# Case Study: A Two-Helix Minibinder on Dynein Regulatory Complex Subunit 2

The target is dynein regulatory complex subunit 2 from Platyhelminthes, in a sequence that may be one domain of the protein.

Target sequence: MAKKKLKNMTEAEKAARLEQQRLAALAAAKKKEDLLHLYLKNKLEKEEQITKINTLKLNHQWRMLLRKAKSKEVKNDLQILKSTFDRIKDRKENILKTLNKELEQSEEQYMMSMRNHLHNLDLLVG

Starting binder: MSEEEEEEEIEEEIRKFENKMRKYIELKDMMRQAKRRIIKSGSLTPDDIEELEELEEMKNEVVDS

This is the structural model for those sequences.
Amino acid sequence: MAKKKLKNMTEAEKAARLEQQRLAALAAAKKKEDLLHLYLKNKLEKEEQITKINTLKLNHQWRMLLRKAKSKEVKNDLQILKSTFDRIKDRKENILKTLNKELEQSEEQYMMSMRNHLHNLDLLVG
Amino acid sequence: MSEEEEEEEIEEEIRKFENKMRKYIELKDMMRQAKRRIIKSGSLTPDDIEELEELEEMKNEVVDS
């Protein structure tokens, strides 16, 4: 008959098993900690690369938006300038039209006055 | 499109970009806090890994939105 010795261990054997269990628990905890640190290190490296790309994308999007806003601002300013210029041009054109009409009227009045003067001279000579 | 409608569209685009930046910064902060919790706890669960991956995906989606 085989003897069962595993359950009837001496106090020295029980202490040795407890020490082995303690050392195994410490080694398991150390391994777990090392795996955590490795995972976090790799994750941080990947995140850094992704962050660089995302930062470039966000900076590009912002710059395009600022260019659009600035372009609109400049376009608005140019339209105001053009409107001011057109008003001045129209005003000068109207003045020229008025002066030309006044000149035409003055010439007609002069010719009528001259014809009347000549007619009156003819009557006196008469 | 009128000049006033163009300005309103640009202002709306700026507001949308500002909201995008706020959300992006919030997601970065959430990831940082999750990593700090994992370090403090000393353990890494499958749920923790999934949380970090989901947050990273959300950050990328915000940038591309």
């Amino acid at each position: 008959m085989a003897k069962k010795k595993l359950k009837n261990m001496t106090e020295a054997e029980k202490a040795a098993r407890l020490e082995q269990q303690r050392l195994a628990a410490l080694a398991a905890a150390k391994k777990k900690e090392d795996l955590l640190h490795l995972y976090l290190k790799n994750k941080l490296e990947k995140e850094e690369q992704i962050t660089k790309i995302n930062t470039l994308k966000l900076n590009h999007q912002w710059r395009m938006l600022l260019r659009k806003a600035k372009s609109k601002e400049v376009k608005n300013d140019l339209q105001i300038l053009k409107s001011t210029f057109d008003r001045i041009k129209d005003r000068k054109e109207n003045i020229l039209k008025t002066l030309n009409k006044e000149l035409e009227q003055s010439e007609e009045q002069y010719m009528m006055s001259m014809r009347n003067h000549l007619h009156n001279l003819d009557l006196l000579v008469g | 499109m009128s000049e006033e409608e163009e300005e309103e569209e640009i202002e709306e685009e700026i507001r949308k970009f500002e909201n995008k930046m706020r959300k992006y910064i919030e997601l970065k902060d959430m990831m940082r806090q999750a990593k700090r919790r994992i370090i403090k706890s000393g353990s890494l669960t499958p749920d923790d890994i999934e949380e970090l991956e989901e947050l990273e995906e959300m950050k990328n989606e915000v940038v591309d939105s």

Everything reported here, structures and effects alike, comes from computed models of the complex judged at the binding interface, not from measurement.

## The outer positions of helix 1

The first design carried three mutations in the binder's helix 1: E11R, R32Y and K40R. It came out level with the starting design in the prediction, so the starting design remained the incumbent. None of the three original side chains had a steady contact with the target, and none of the replacements found one. Nearby, the binder's F17 gained the target's L65 while I14 lost it. Side chains that do not reach the target can probably be exchanged at little predicted cost.

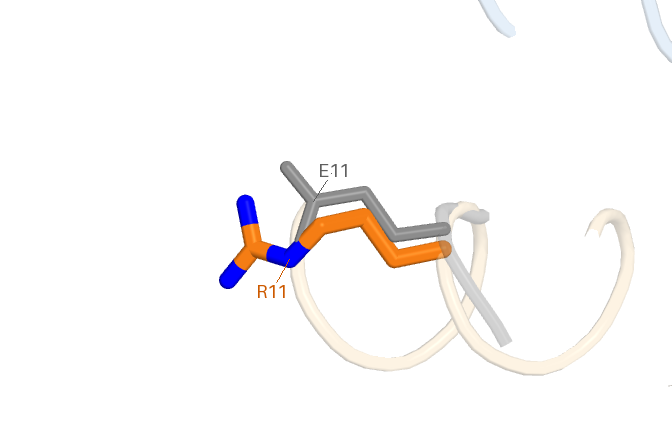
Close-up of E11R, with the old side chain in gray and the new one in orange; target residues are shown in blue in these views, but none is close enough to be drawn here. Throughout, dashed lines are the polar contacts of just the one model drawn; the text goes by what most predictions agree on, which may be fewer bonds.

The next design combined M31L, R32Y and K35L, all in the second half of helix 1. It came out plainly ahead in the prediction and became the incumbent, carrying all three mutations forward. L31 kept the contact M31 had made with the target's E47, and Y32 now rested against E47 too. K35 had formed a salt bridge with E47; L35 gave that up and only brushed the target's L40 and L44. The binder also shifted, bringing I38 against L40 and giving K28 a hydrogen bond to T51, while I39 lost L40 and I49 lost Y39. A hydrophobic side chain at 35 probably suits the leucines better than lysine did, though the three mutations were not separated.

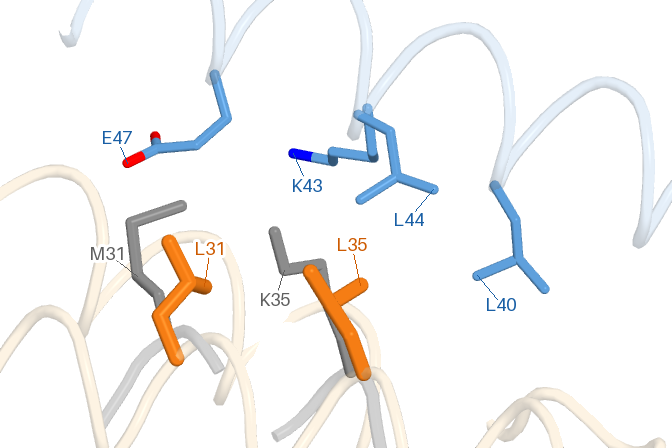
Close-up of K35L and M31L beside the target's L40, K43, L44 and E47.

## The loop and its neighbors

L31M, L44I and D64N came next, touching helix 1, the loop and helix 2. This design came out plainly behind in the prediction, and the incumbent stood. M31 still met the target's E47, and I44 still covered L36 and Y39, just as L44 had. The clearer change was at 64, where aspartate's salt bridge with the target's K57 became a hydrogen bond from asparagine. Losing that negative charge probably weakened the attraction to lysine. Y32 also lost its contact with E47, so the drop cannot be pinned on one mutation.

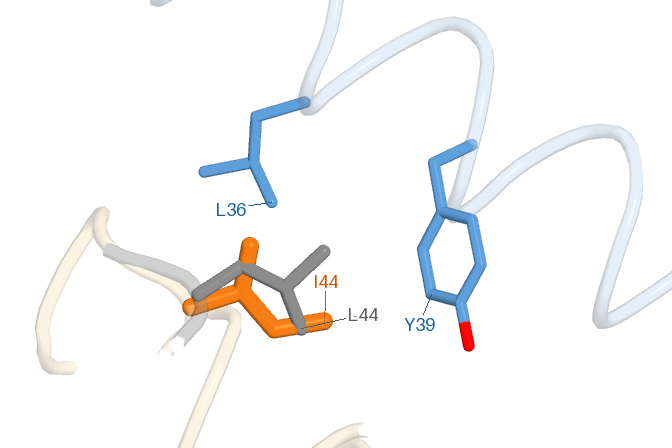
Close-up of L44I near the target's L36 and Y39, with the old binder laid onto the new pose.

Another design joined I14L in helix 1, G42W in the loop and K59V in helix 2. It came out far behind in the prediction, leaving the incumbent in place. Before the change, I14 lay against the target's L65, G42 only grazed L36, and K59 formed a salt bridge with E47. The model gave no dependable placement for the new version, so its contacts cannot be read. Valine cannot replace lysine's positive charge beside E47, which may have contributed, but the roles of the other two mutations remain open.

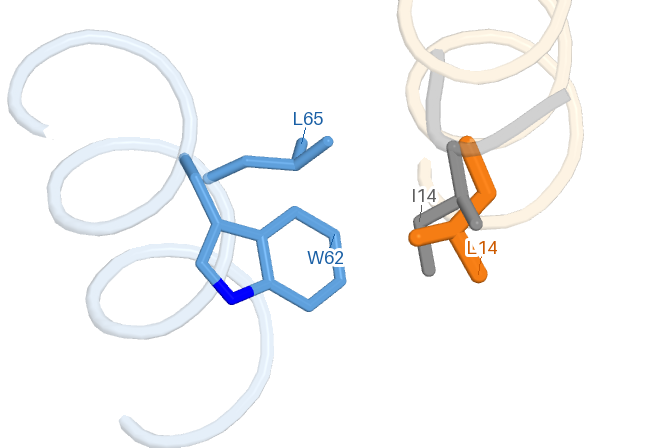
Close-up of I14L near the target's W62 and L65, with the variant laid onto the earlier design's pose.

## Helix 1 from its start to the loop

Y24K, L31A and S43E followed, two in helix 1 and one in the loop. The design came out far behind in the prediction, and the incumbent was kept. Y24 had rested on the target's N54 and L58, L31 on E47, while S43 had only skimmed L36. Again the binder could not be placed reliably, so no new contacts can be described. A charged lysine is probably a poor stand-in for tyrosine's aromatic ring against L58, although alanine's smaller size at 31 could also have mattered.

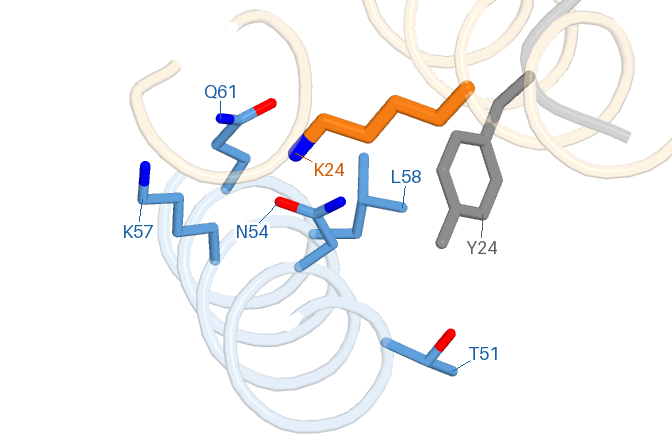
Close-up of Y24K near the target's T51, N54, K57, L58 and Q61, with the variant laid onto the earlier design's pose.

The next set was E3W and E6D at the start of helix 1, with E56H in helix 2. It came out far behind in the prediction, and the incumbent held. E3 had made a hydrogen bond to the target's K72 through its own backbone, E6 had lain against K72, and E56 had paired with K43 in a salt bridge. No trustworthy pose emerged for the new version. Histidine lacks glutamate's negative charge, so the loss of attraction to K43 is one plausible factor among three mutations.

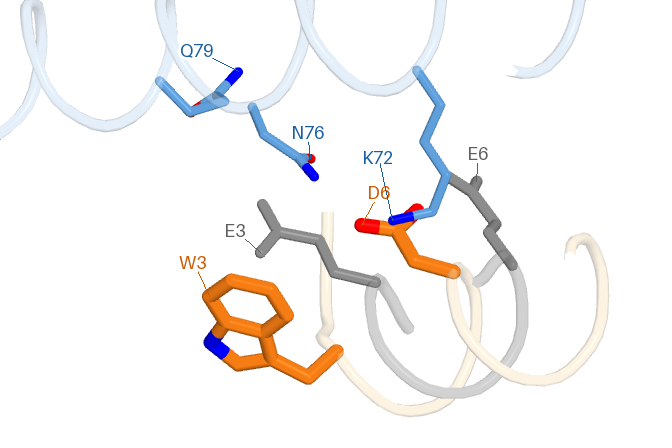
Close-up of E3W and E6D near the target's K72, N76 and Q79, with the variant laid onto the earlier design's pose.

E13M, K20H and L44Y were then tried together, the first two in helix 1 and the third in the loop. The result came out far behind in the prediction, so the incumbent remained. M13 kept the contact with the target's L65 but lost E13's salt bridge with K68. H20 only grazed L58, where K20 had formed a hydrogen bond to Q61. Y44 held on to L36, traded Y39 for H37 and L40, and formed a hydrogen bond to H37. The binder shifted, and I38 lost L40. The missing charge pair with K68 may explain part of the fall; the new contacts at 44 evidently did not make up for the losses.

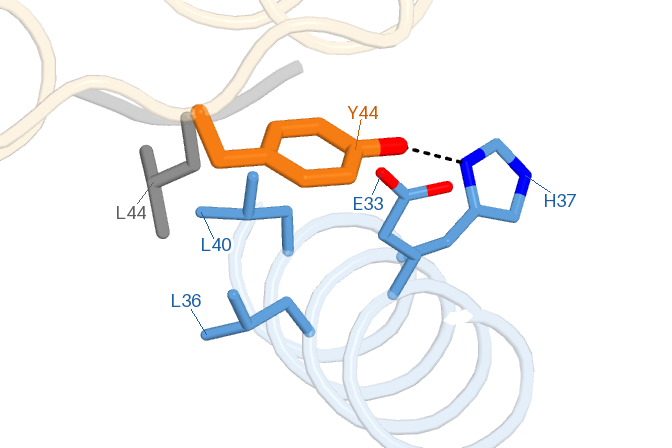
Close-up of L44Y near the target's E33, L36, H37 and L40, with the old binder laid onto the new pose.

## The middle of helix 1

M21L, K28S and K40R, all in helix 1, formed the next design. It came out far ahead in the prediction and became the incumbent, with these three mutations added to M31L, R32Y and K35L. M21 had touched only the target's L58; L21 reached L58, L81 and F85. S28 exchanged K28's hydrogen bond to T51 for contact with K92, and R40 formed a salt bridge with E102 where K40 had no steady partner. Leucine's hydrophobic side chain probably suits the greasy surface around L81 and F85, but the credit belongs to the set. K40R had brought no such contact in the first design, a reminder that a mutation's effect depends on its surroundings.

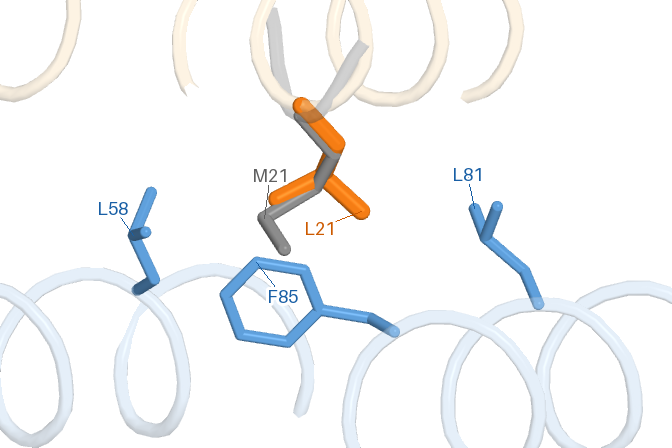
Close-up of M21L near the target's L58, L81 and F85, with the old binder laid onto the new pose.

Helix 1 next received L21W, I25Y and Y32R. The design came out far behind in the prediction, and the incumbent stayed. W21 kept the target's L58 but lost L81 and F85, and Y25 lost the contacts I25 had made with F85 and I88. Y32 had a hydrogen bond to E47 and lay against E47, K92, I95, L96 and L99; R32 instead met L44 and E48 and formed a hydrogen bond to T51. The whole binder moved. Losing so much hydrophobic contact at once is a likely reason, though the share of each mutation is unknown.

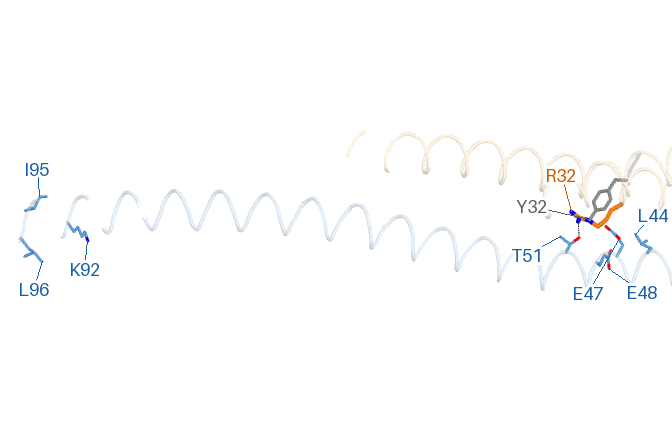
Close-up of Y32R near the target's L44, E47, E48, T51, K92, I95 and L96.

A further helix 1 set comprised E7R, F17M and S28D. It came out plainly behind in the prediction, and the incumbent was retained. R7 lost the hydrogen bond that E7 had made to the target's S71. M17 kept L58, Q61, L65 and L81 but lost W62. D28 still touched K92, yet its negative charge now sat close to that of E47. That repulsion may have counted against the design, alongside the changes at 7 and 17.

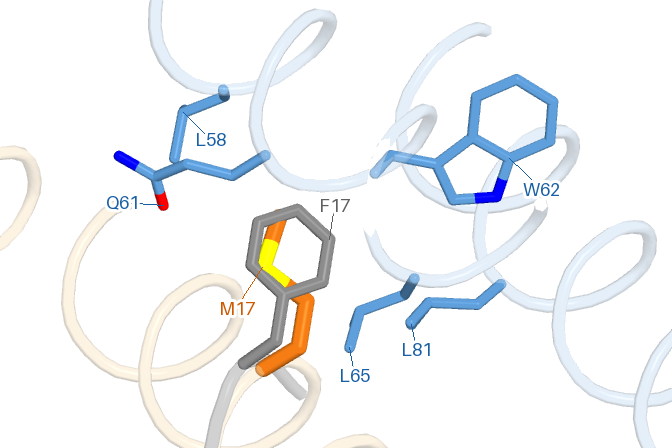
Close-up of F17M near the target's L58, Q61, W62, L65 and L81.

## The side facing F85 and K92

E11L and I25N in helix 1 were paired with E56D in helix 2. This design came out level with the incumbent, which stayed. L11 only grazed the target's V74, which E11 had touched more firmly. N25 kept I88, lost F85 and gained a hydrogen bond to R91. D56 preserved the salt bridge with K43 but brought its negative charge near E47. Elsewhere, D29 lost its salt bridge with K92. The gains and losses may roughly have balanced.

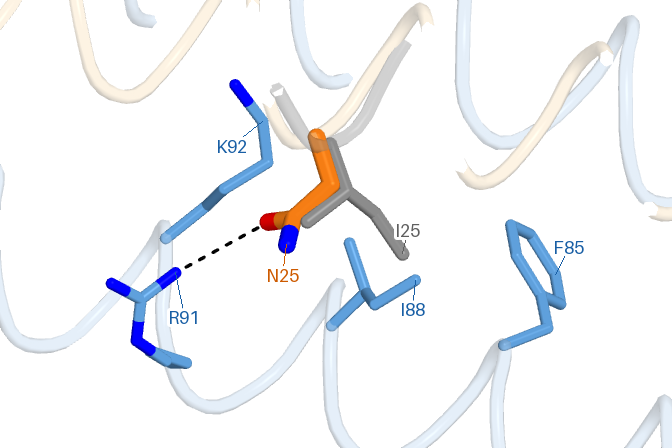
Close-up of I25N near the target's F85, I88, R91 and K92.

E7Y, L21I and D29A, all in helix 1, made up the next design. It too came out even with the incumbent, which was left unchanged. Y7 traded E7's hydrogen bond with the target's S71 for contact with V74. I21 kept L58 and F85 but lost L81, and A29 gave up D29's salt bridge with K92. Isoleucine is still hydrophobic, which probably preserved most of what position 21 offers.

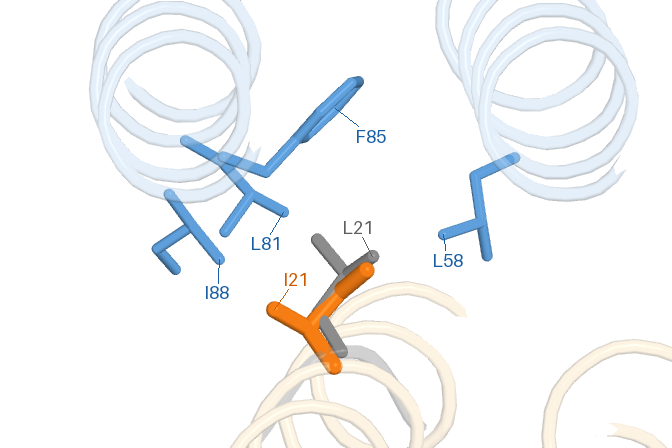
Close-up of L21I near the target's L58, L81, F85 and I88.

Then came E6Q, L21Y and L35I, again in helix 1. There was no real difference from the incumbent in the prediction, and it stood. Q6 only brushed the target's K70, where E6 had formed a salt bridge. Y21, like I21, kept L58 and F85 without L81. I35 settled against L44, while L35 had made only loose contacts. An aromatic ring can also provide hydrophobic contact, which may be why tyrosine was tolerated at 21.

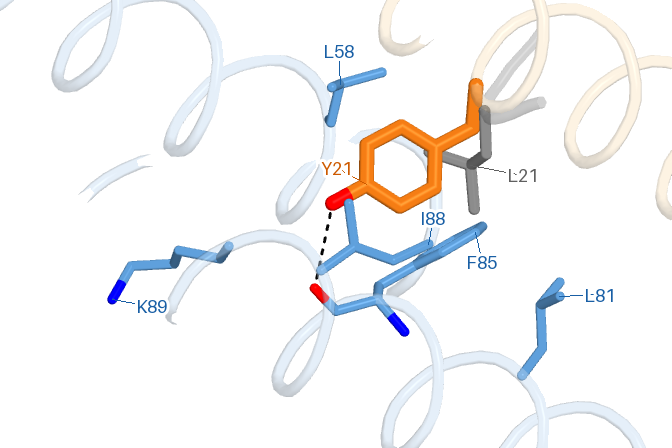
Close-up of L21Y near the target's L58, L81, F85, I88 and K89.

## The contacts with L99 and E102

Y32Q and R36L in helix 1 were joined by E53D in helix 2. The prediction put this design on a par with the incumbent, which was kept. Q32 lost the target's E47 but kept I95 and L99, and its side chain formed a hydrogen bond to the backbone of K92. L36 held L99 without R36's salt bridge to E102, while D53 gained a salt bridge with K43. The new polar contacts may have offset those that were lost.

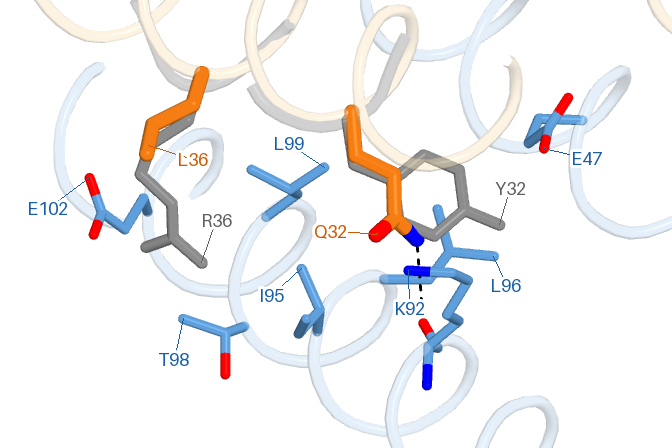
Close-up of Y32Q and R36L near the target's E47, K92, I95, L96, T98, L99 and E102.

I10F and E18K in helix 1 were tested with E53S in helix 2. The outcome matched the incumbent, which stayed in place. F10 kept the target's K68 and A69 and added L65; K18 stayed against L81, and S53 lost only a loose contact with K43. E6 and E7 lost their bonds to K70 and S71. Phenylalanine's larger hydrophobic surface may have compensated for those losses.

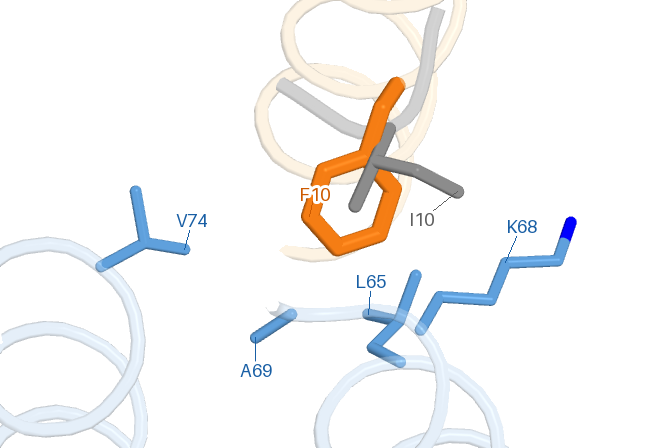
Close-up of I10F near the target's L65, K68, A69 and V74.

I25G and R36Y in helix 1 were combined with L44M in the loop. This design also finished level with the incumbent, which did not change. G25 only grazed the target's I88 and lost F85. Y36 kept L99 and touched E102 without R36's salt bridge, and M44 covered L36 and Y39 as L44 had. The contacts do not fully explain how the loss at 25 was absorbed.

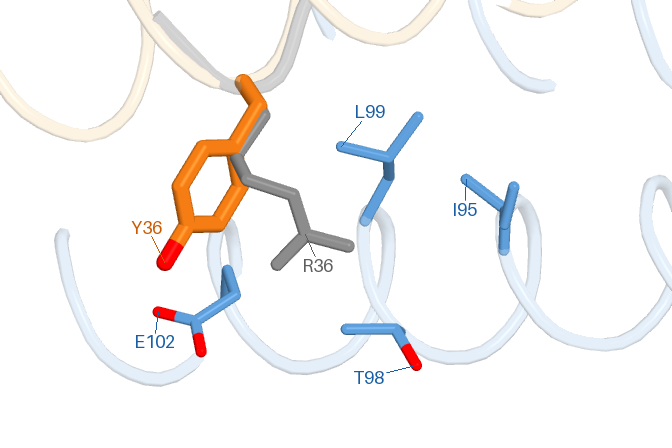
Close-up of R36Y near the target's I95, T98, L99 and E102.

## The complete interface

The overall best was the design carrying M21L, K28S, M31L, R32Y, K35L and K40R, which came out far ahead of the starting design in the prediction.

Final binder: MSEEEEEEEIEEEIRKFENKLRKYIELSDMLYQALRRIIRSGSLTPDDIEELEELEEMKNEVVDS

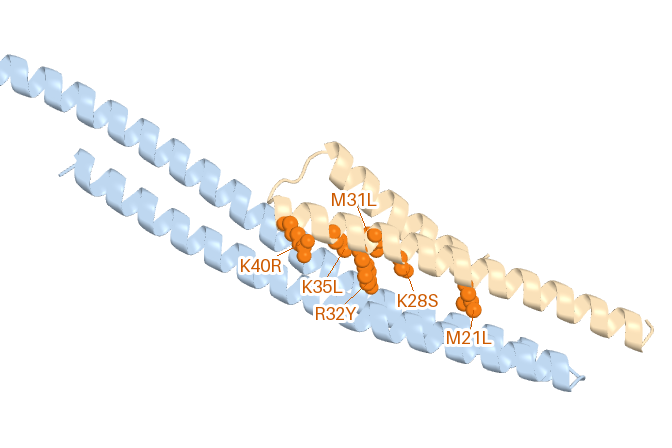
The whole final complex, with the target in pale blue, the binder in pale orange and the side chains that differ from the start as orange spheres.

## What this target wants from a binder

The predictions favor a hydrophobic stripe along helix 1, with F17, L21 and Y24 meeting the target's L58 and F85 region. Position 21 accepted leucine, isoleucine or tyrosine; tryptophan appeared only in a design that fell far behind. Lysine at 24 is best avoided, though it was never tested alone. Position 25 was more forgiving, since asparagine and glycine both appeared in level designs. In the loop, leucine or methionine at 44 suits L36 and Y39.

Toward the end of helix 1, leucine or isoleucine fits at 35, and tyrosine or glutamine at 32. Position 36 needs contact with L99 more than a charge: arginine, leucine and tyrosine all held level.

Around this core, acidic side chains suit the target's lysines, as E13 does K68 and D64 does K57, while K59 and R40 answer E47 and E102. Single charge pairs can be expendable, as the level designs with E6Q and D29A suggest. Extra negative charge near E47 deserves caution, although E56D was tolerated. Because the mutations came in threes, these remain leanings of the prediction, not settled rules.